# A nanobody against a DUF4625 domain-containing protein

The surface covered by the starting nanobody, on a DUF4625 domain-containing protein from the Bacteroidota/Chlorobiota group, was a patch of strands and loops rich in leucine and phenylalanine, with some polar groups among them. All structures and binding effects described here were computed, and none was measured.

Target sequence: MKYLSCVLLFTTLLLVSSCKDNSTEATDEFSNVLTLGTGLNPQNLFQLTGEGTAFTKNTPIFFRLESKDDMAGSTVRIKIELKTNGTYGENKSFDFPNPQSYGHILLSSFTLDAAGSYRATGILVTGNKTLATKEFVVN

Starting nanobody: QLQLVESGGGLVQAGGSLRLSCTASGSAMVMGWFRQGPGKEREFVAVIFWASGNTYYVDSVKGRFTISRDNAKNTLYLQMNSLKSEDTAVYYCAADFSRGGKLYDYWGKGTRVTVSS

Numbering runs sequentially along each chain and follows no antibody scheme. Each candidate was made from the current lead, initially the starting nanobody, and compared with it.

## 1. N54D+D105L

Binder N54 hydrogen-bonded to the backbone of target S109. Binder D105 lay against target N44, L45 and F46 and hydrogen-bonded to the L45 backbone. When N54D+D105L was modeled, it appeared to leave binding about the same.

The pose shifted, with D54 only grazing target S108 and S109, and L105 grazing F46. Why these losses cost so little was unclear. Neither edit was kept.

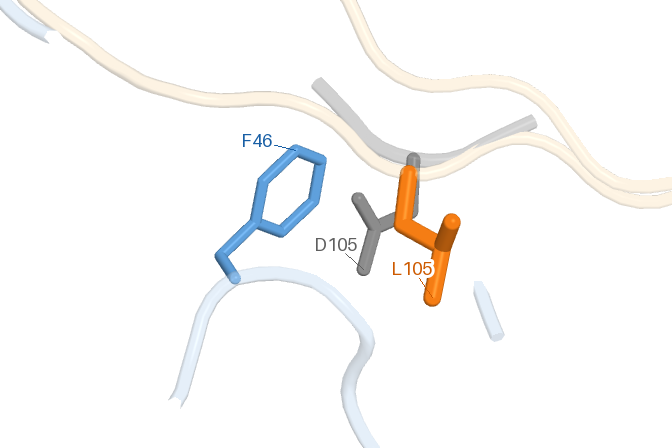
D105L near target F46, with the old binder laid onto the new pose, the old side chain in gray, the new one in orange and the target's residues in blue. Dashes in these pictures mark polar contacts in a single prediction; the text goes by what most predictions agree on, which may be fewer bonds.

## 2. D105E

D105E lengthened the binder's acidic side chain beside target N44, L45 and F46 by one methylene. The variant was predicted to bind worse.

No reliable pose emerged, and D105 stayed. Glutamate may have misplaced the charge, although the contacts could not explain why it fared worse than the leucine-containing pair.

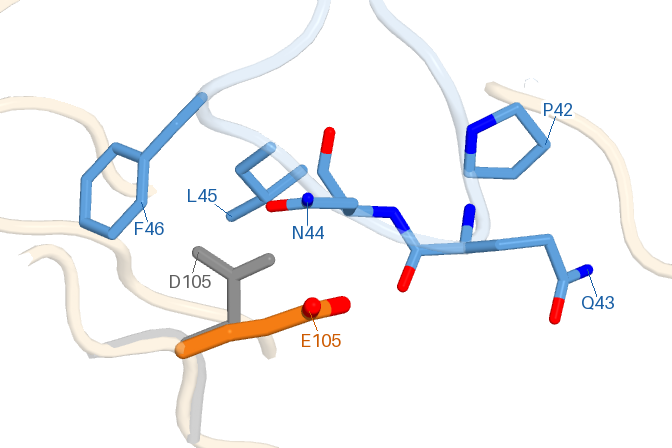
D105E laid onto the earlier pose, beside target N44, L45 and F46.

## 3. A28M+K102R

Binder A28 made only glancing contact with target Y102, while binder K102 formed a salt bridge with target D28. A28M+K102R was evaluated, and the result was a looser predicted binder than the current lead.

The complex could not be modeled with confidence, so neither the bulkier methionine nor the reshaped cation could be singled out. Both edits were dropped.

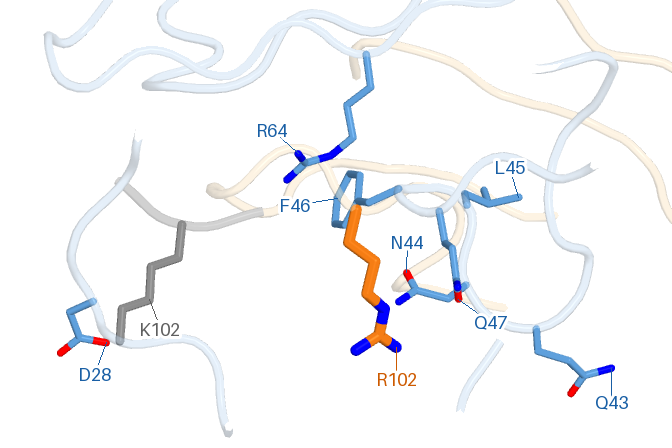
K102R laid onto the earlier pose, near target D28, F46 and R64.

## 4. M29A+D96F

Binder M29 rested on target Y102, I105 and L106, and binder D96 on target L45 and F46. Introducing M29A+D96F increased predicted affinity, and this candidate became the current lead.

In a shifted pose, A29 retained only target Y102, while F96 met L45 and F46. Binder F44 gained target P42, binder V47 moved from target L40 to L45, and binder Y56 from target P60 to L40. An aromatic ring plausibly suited the nonpolar L45 and F46 better than a carboxylate, which is costly to strip of water, but neither edit was tested alone.

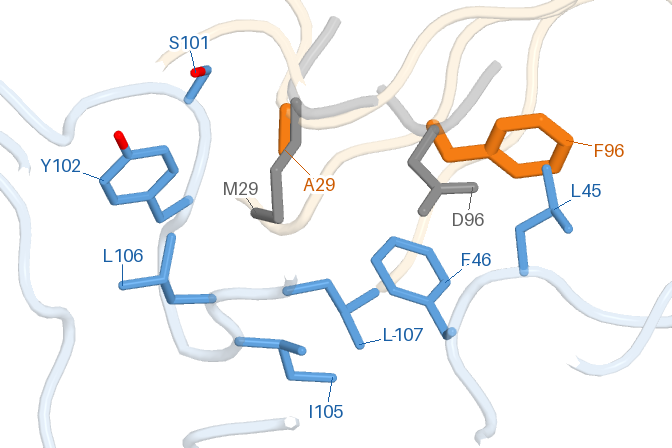
M29A+D96F with target L45, F46, Y102, I105 and L106.

## 5. A29V

A29V added two methyl groups to the binder alanine that touched target Y102. The change was predicted to hurt binding and was discarded.

V29 still touched Y102, but the pose moved and binder L103 lost target I105. Branching at the beta carbon, next to the backbone, may have been awkward here.

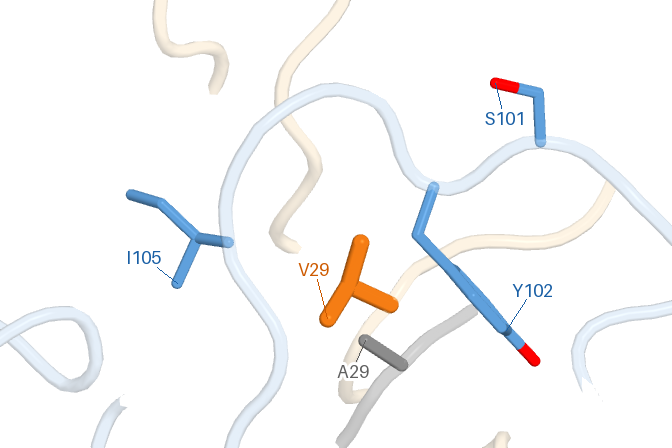
A29V beside target S101, Y102 and I105.

## 6. V30L

Binder V30 only just reached target L45 and L107. According to the model, V30L likely enhanced binding, and it joined the current lead.

The pose adjusted and L30 settled against target L107. The longer side chain probably closed a gap between nonpolar surfaces.

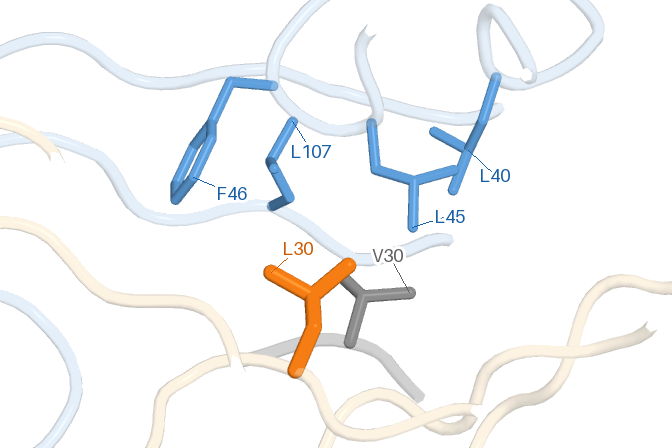
V30L among target L40, L45, F46 and L107.

## 7. G101R

Binder G101 hydrogen-bonded through its backbone to target H104. The edit modeled here was G101R, and it appeared to enhance binding greatly. It was carried forward.

R101 made a main-chain hydrogen bond with target A26, bonded to the backbones of T27 and D28, lay against D28 and F30, and formed a salt bridge with D28. Binder S98 also gained a hydrogen bond to the target G103 backbone. Arginine's reach and hydrogen-bond donors probably suited this acidic loop and its available carbonyls.

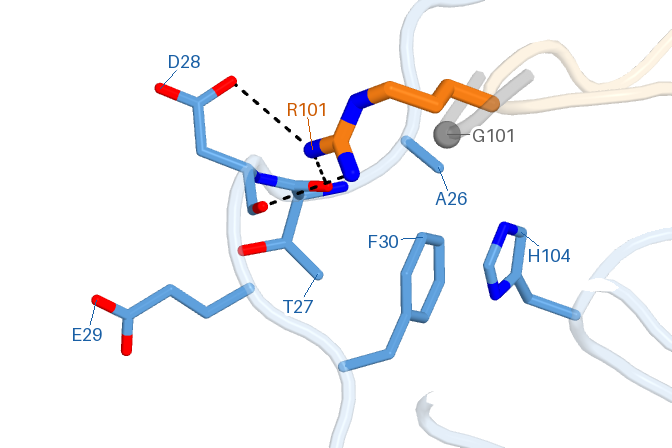
G101R with target A26, T27, D28, F30 and H104.

## 8. F49H

Binder F49 sat among target L40, F62, L107 and S108. The F49H variant was predicted to bind far worse and was set aside.

It gave no dependable pose. The smaller, more polar imidazole was presumably a poor substitute for a phenyl ring in this largely hydrophobic cluster.

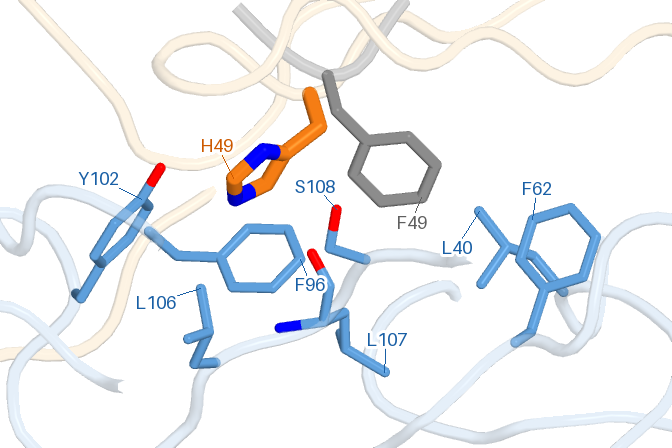
F49H with target L40, F62, L107 and S108.

## 9. S98A

Binder S98 made main-chain hydrogen bonds with target S101 and G103, touched Y102, and offered its hydroxyl to the G103 backbone. S98A gave a binder computed to be about as tight as the current lead, which stood unchanged.

A98 kept the main-chain bond with G103, suggesting that the hydroxyl was dispensable. Binder R101 lost its salt bridge with target D28, so that ion pair alone probably did not account for arginine's benefit.

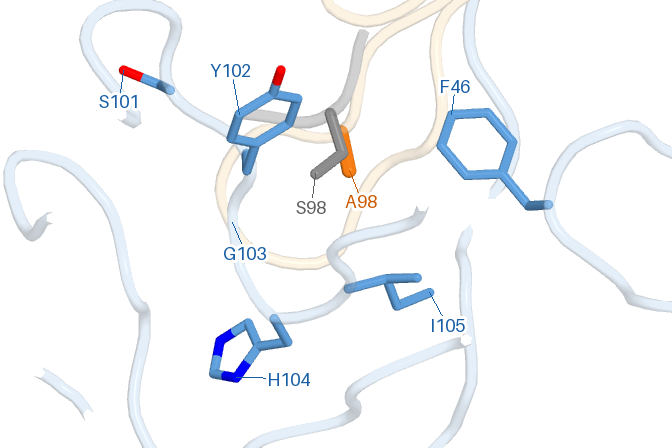
S98A beside target S101, Y102 and G103.

## 10. F97M+Y104W

Binder F97 leaned on target S101, and binder Y104 on target S23. The F97M+Y104W change hurt predicted binding severely, and neither edit was retained.

No trustworthy pose was found. Losing one ring or enlarging the other may have disturbed the binder loop carrying both, but their effects could not be separated.

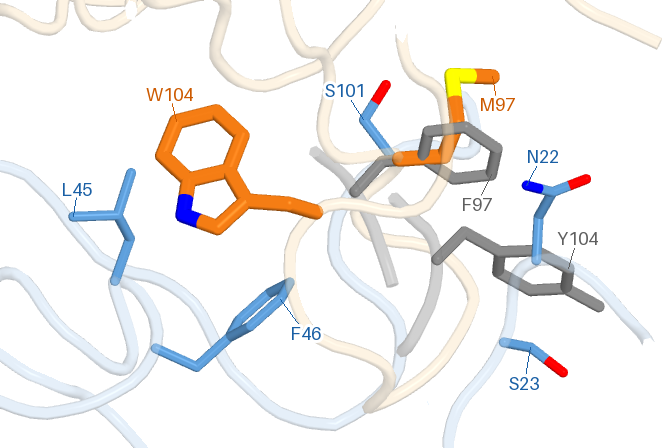
F97M+Y104W laid onto the earlier pose, near target N22, S23 and S101.

## 11. A29L

In the current lead, binder A29 touched target S101 and Y102. By the model's account, A29L likely had little effect on binding, and alanine stayed.

L29 contacted target Y102 and L107. Binder L30 gained target L45 as binder V47 lost it, while the binder's S98 hydroxyl bond and R101 salt bridge disappeared. New nonpolar contact may have offset these losses.

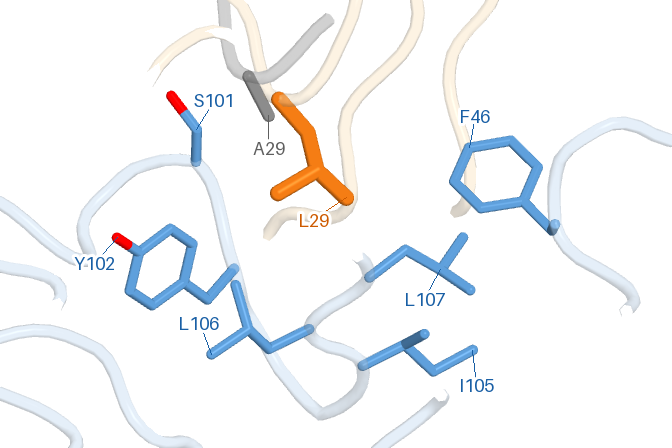
A29L with target S101, Y102 and L107.

## 12. A29I

A29I placed leucine's isomer at the same binder position, beside target S101 and Y102. In the model it appeared to impair binding, and it was not adopted.

I29 touched target L107 in place of those residues, and binder L30 gained target L45. Since valine also fared worse while leucine was tolerated, beta branching seemed a likelier cause than size.

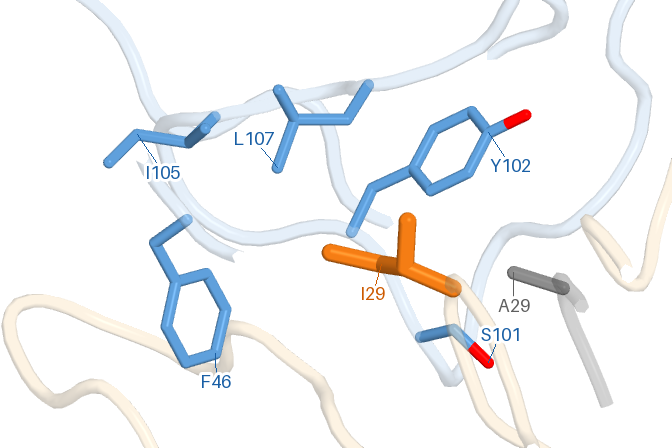
A29I with target S101, Y102, I105 and L107.

## 13. G100N+D105Q

Binder G100 lightly brushed target D70, G103 and H104, and binder D105 by now hydrogen-bonded through its backbone to target N22. Introducing G100N+D105Q sharply decreased computed affinity, and the pair was dropped.

In the altered pose, N100 grazed target H104 and Q105 had no consistent partner. Binder L103 gained target F30, but binder Y56 lost target G39, and the S98 hydroxyl bond and R101 salt bridge were gone. Either losing glycine's flexibility or replacing the aspartate could have reshaped the loop.

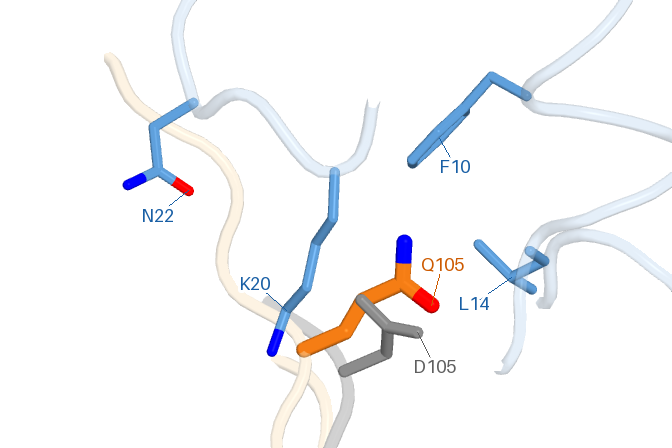
D105Q with target F10, L14, K20 and N22.

## 14. K102Y

Binder K102 now formed a salt bridge with target D21 and touched S23. The K102Y variant was predicted to bind about as well, so lysine remained.

The tyrosine lay along target S23 and E25, and binder R101 gained a salt bridge with E25. These contacts may have compensated for the lost pairing with D21.

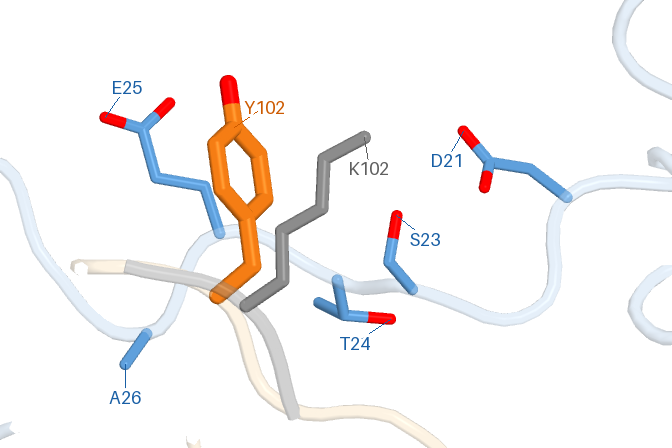
K102Y beside target D21, S23 and E25.

## 15. S98Y

S98Y put a large ring on the binder residue that touched target Y102 and paired with the backbone of S101 and G103. The result was a far looser predicted binder than the current lead, and it was rejected.

Y98 contacted target F46, G103 and I105 in a shifted pose, but the position's hydrogen bonds vanished, along with binder F97's contact with target S101 and the R101 salt bridge. Given that alanine was tolerated, bulk probably forced the backbones apart.

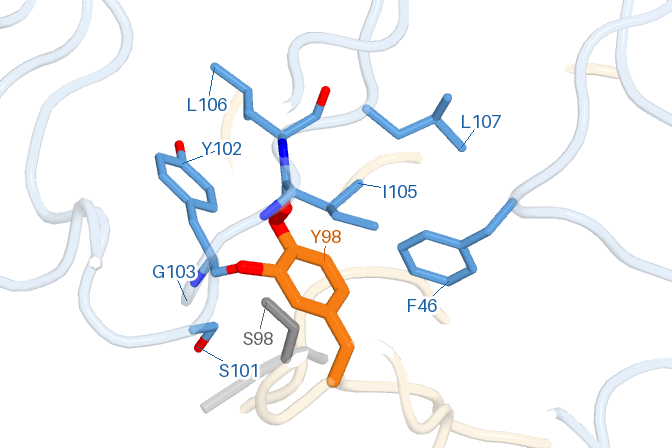
S98Y among target F46, S101, G103 and I105.

## What the predictions favor

The best design was candidate 7, carrying M29A+V30L+D96F+G101R. It had a confidently modeled interface and was predicted to bind far better than the starting nanobody.

Final sequence: QLQLVESGGGLVQAGGSLRLSCTASGSAALMGWFRQGPGKEREFVAVIFWASGNTYYVDSVKGRFTISRDNAKNTLYLQMNSLKSEDTAVYYCAAFFSRGRKLYDYWGKGTRVTVSS

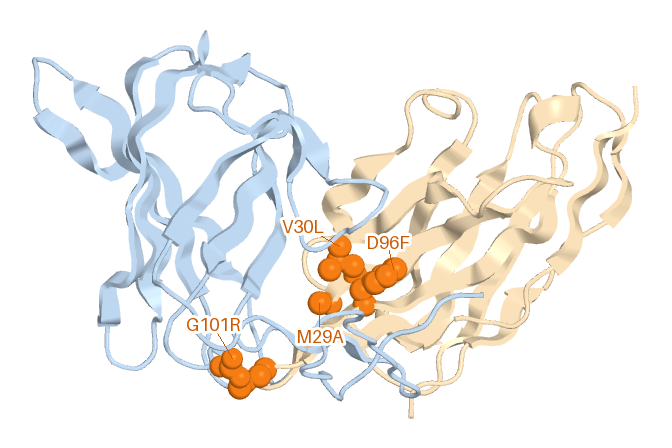
The final complex, with the target in pale blue, the binder in pale orange and the side chains that differ from the start as orange spheres.

The predictions favored nonpolar cover for target L40, L45, F46, F62 and L107. On the binder this meant phenylalanine at 49, leucine at 30 and probably phenylalanine at 96, although F96 arrived together with A29. Alanine or leucine served at 29.

At the target's polar stretch from D21 to D28, they favored arginine at binder 101, reaching the backbone of T27 and D28, with binder 101, 103 and 105 pairing main chain to main chain with target A26, T24 and N22. Binder 102 accepted lysine or tyrosine, while 98 called for a small residue close to target G103.

The edits to avoid in the binder were a polar ring at 49, bulk at 98, beta branching at 29 and, at least in the starting pose, glutamate at 105. A28M+K102R, F97M+Y104W and G100N+D105Q were disfavored as pairs, so the predictions supported leaving those positions as they were.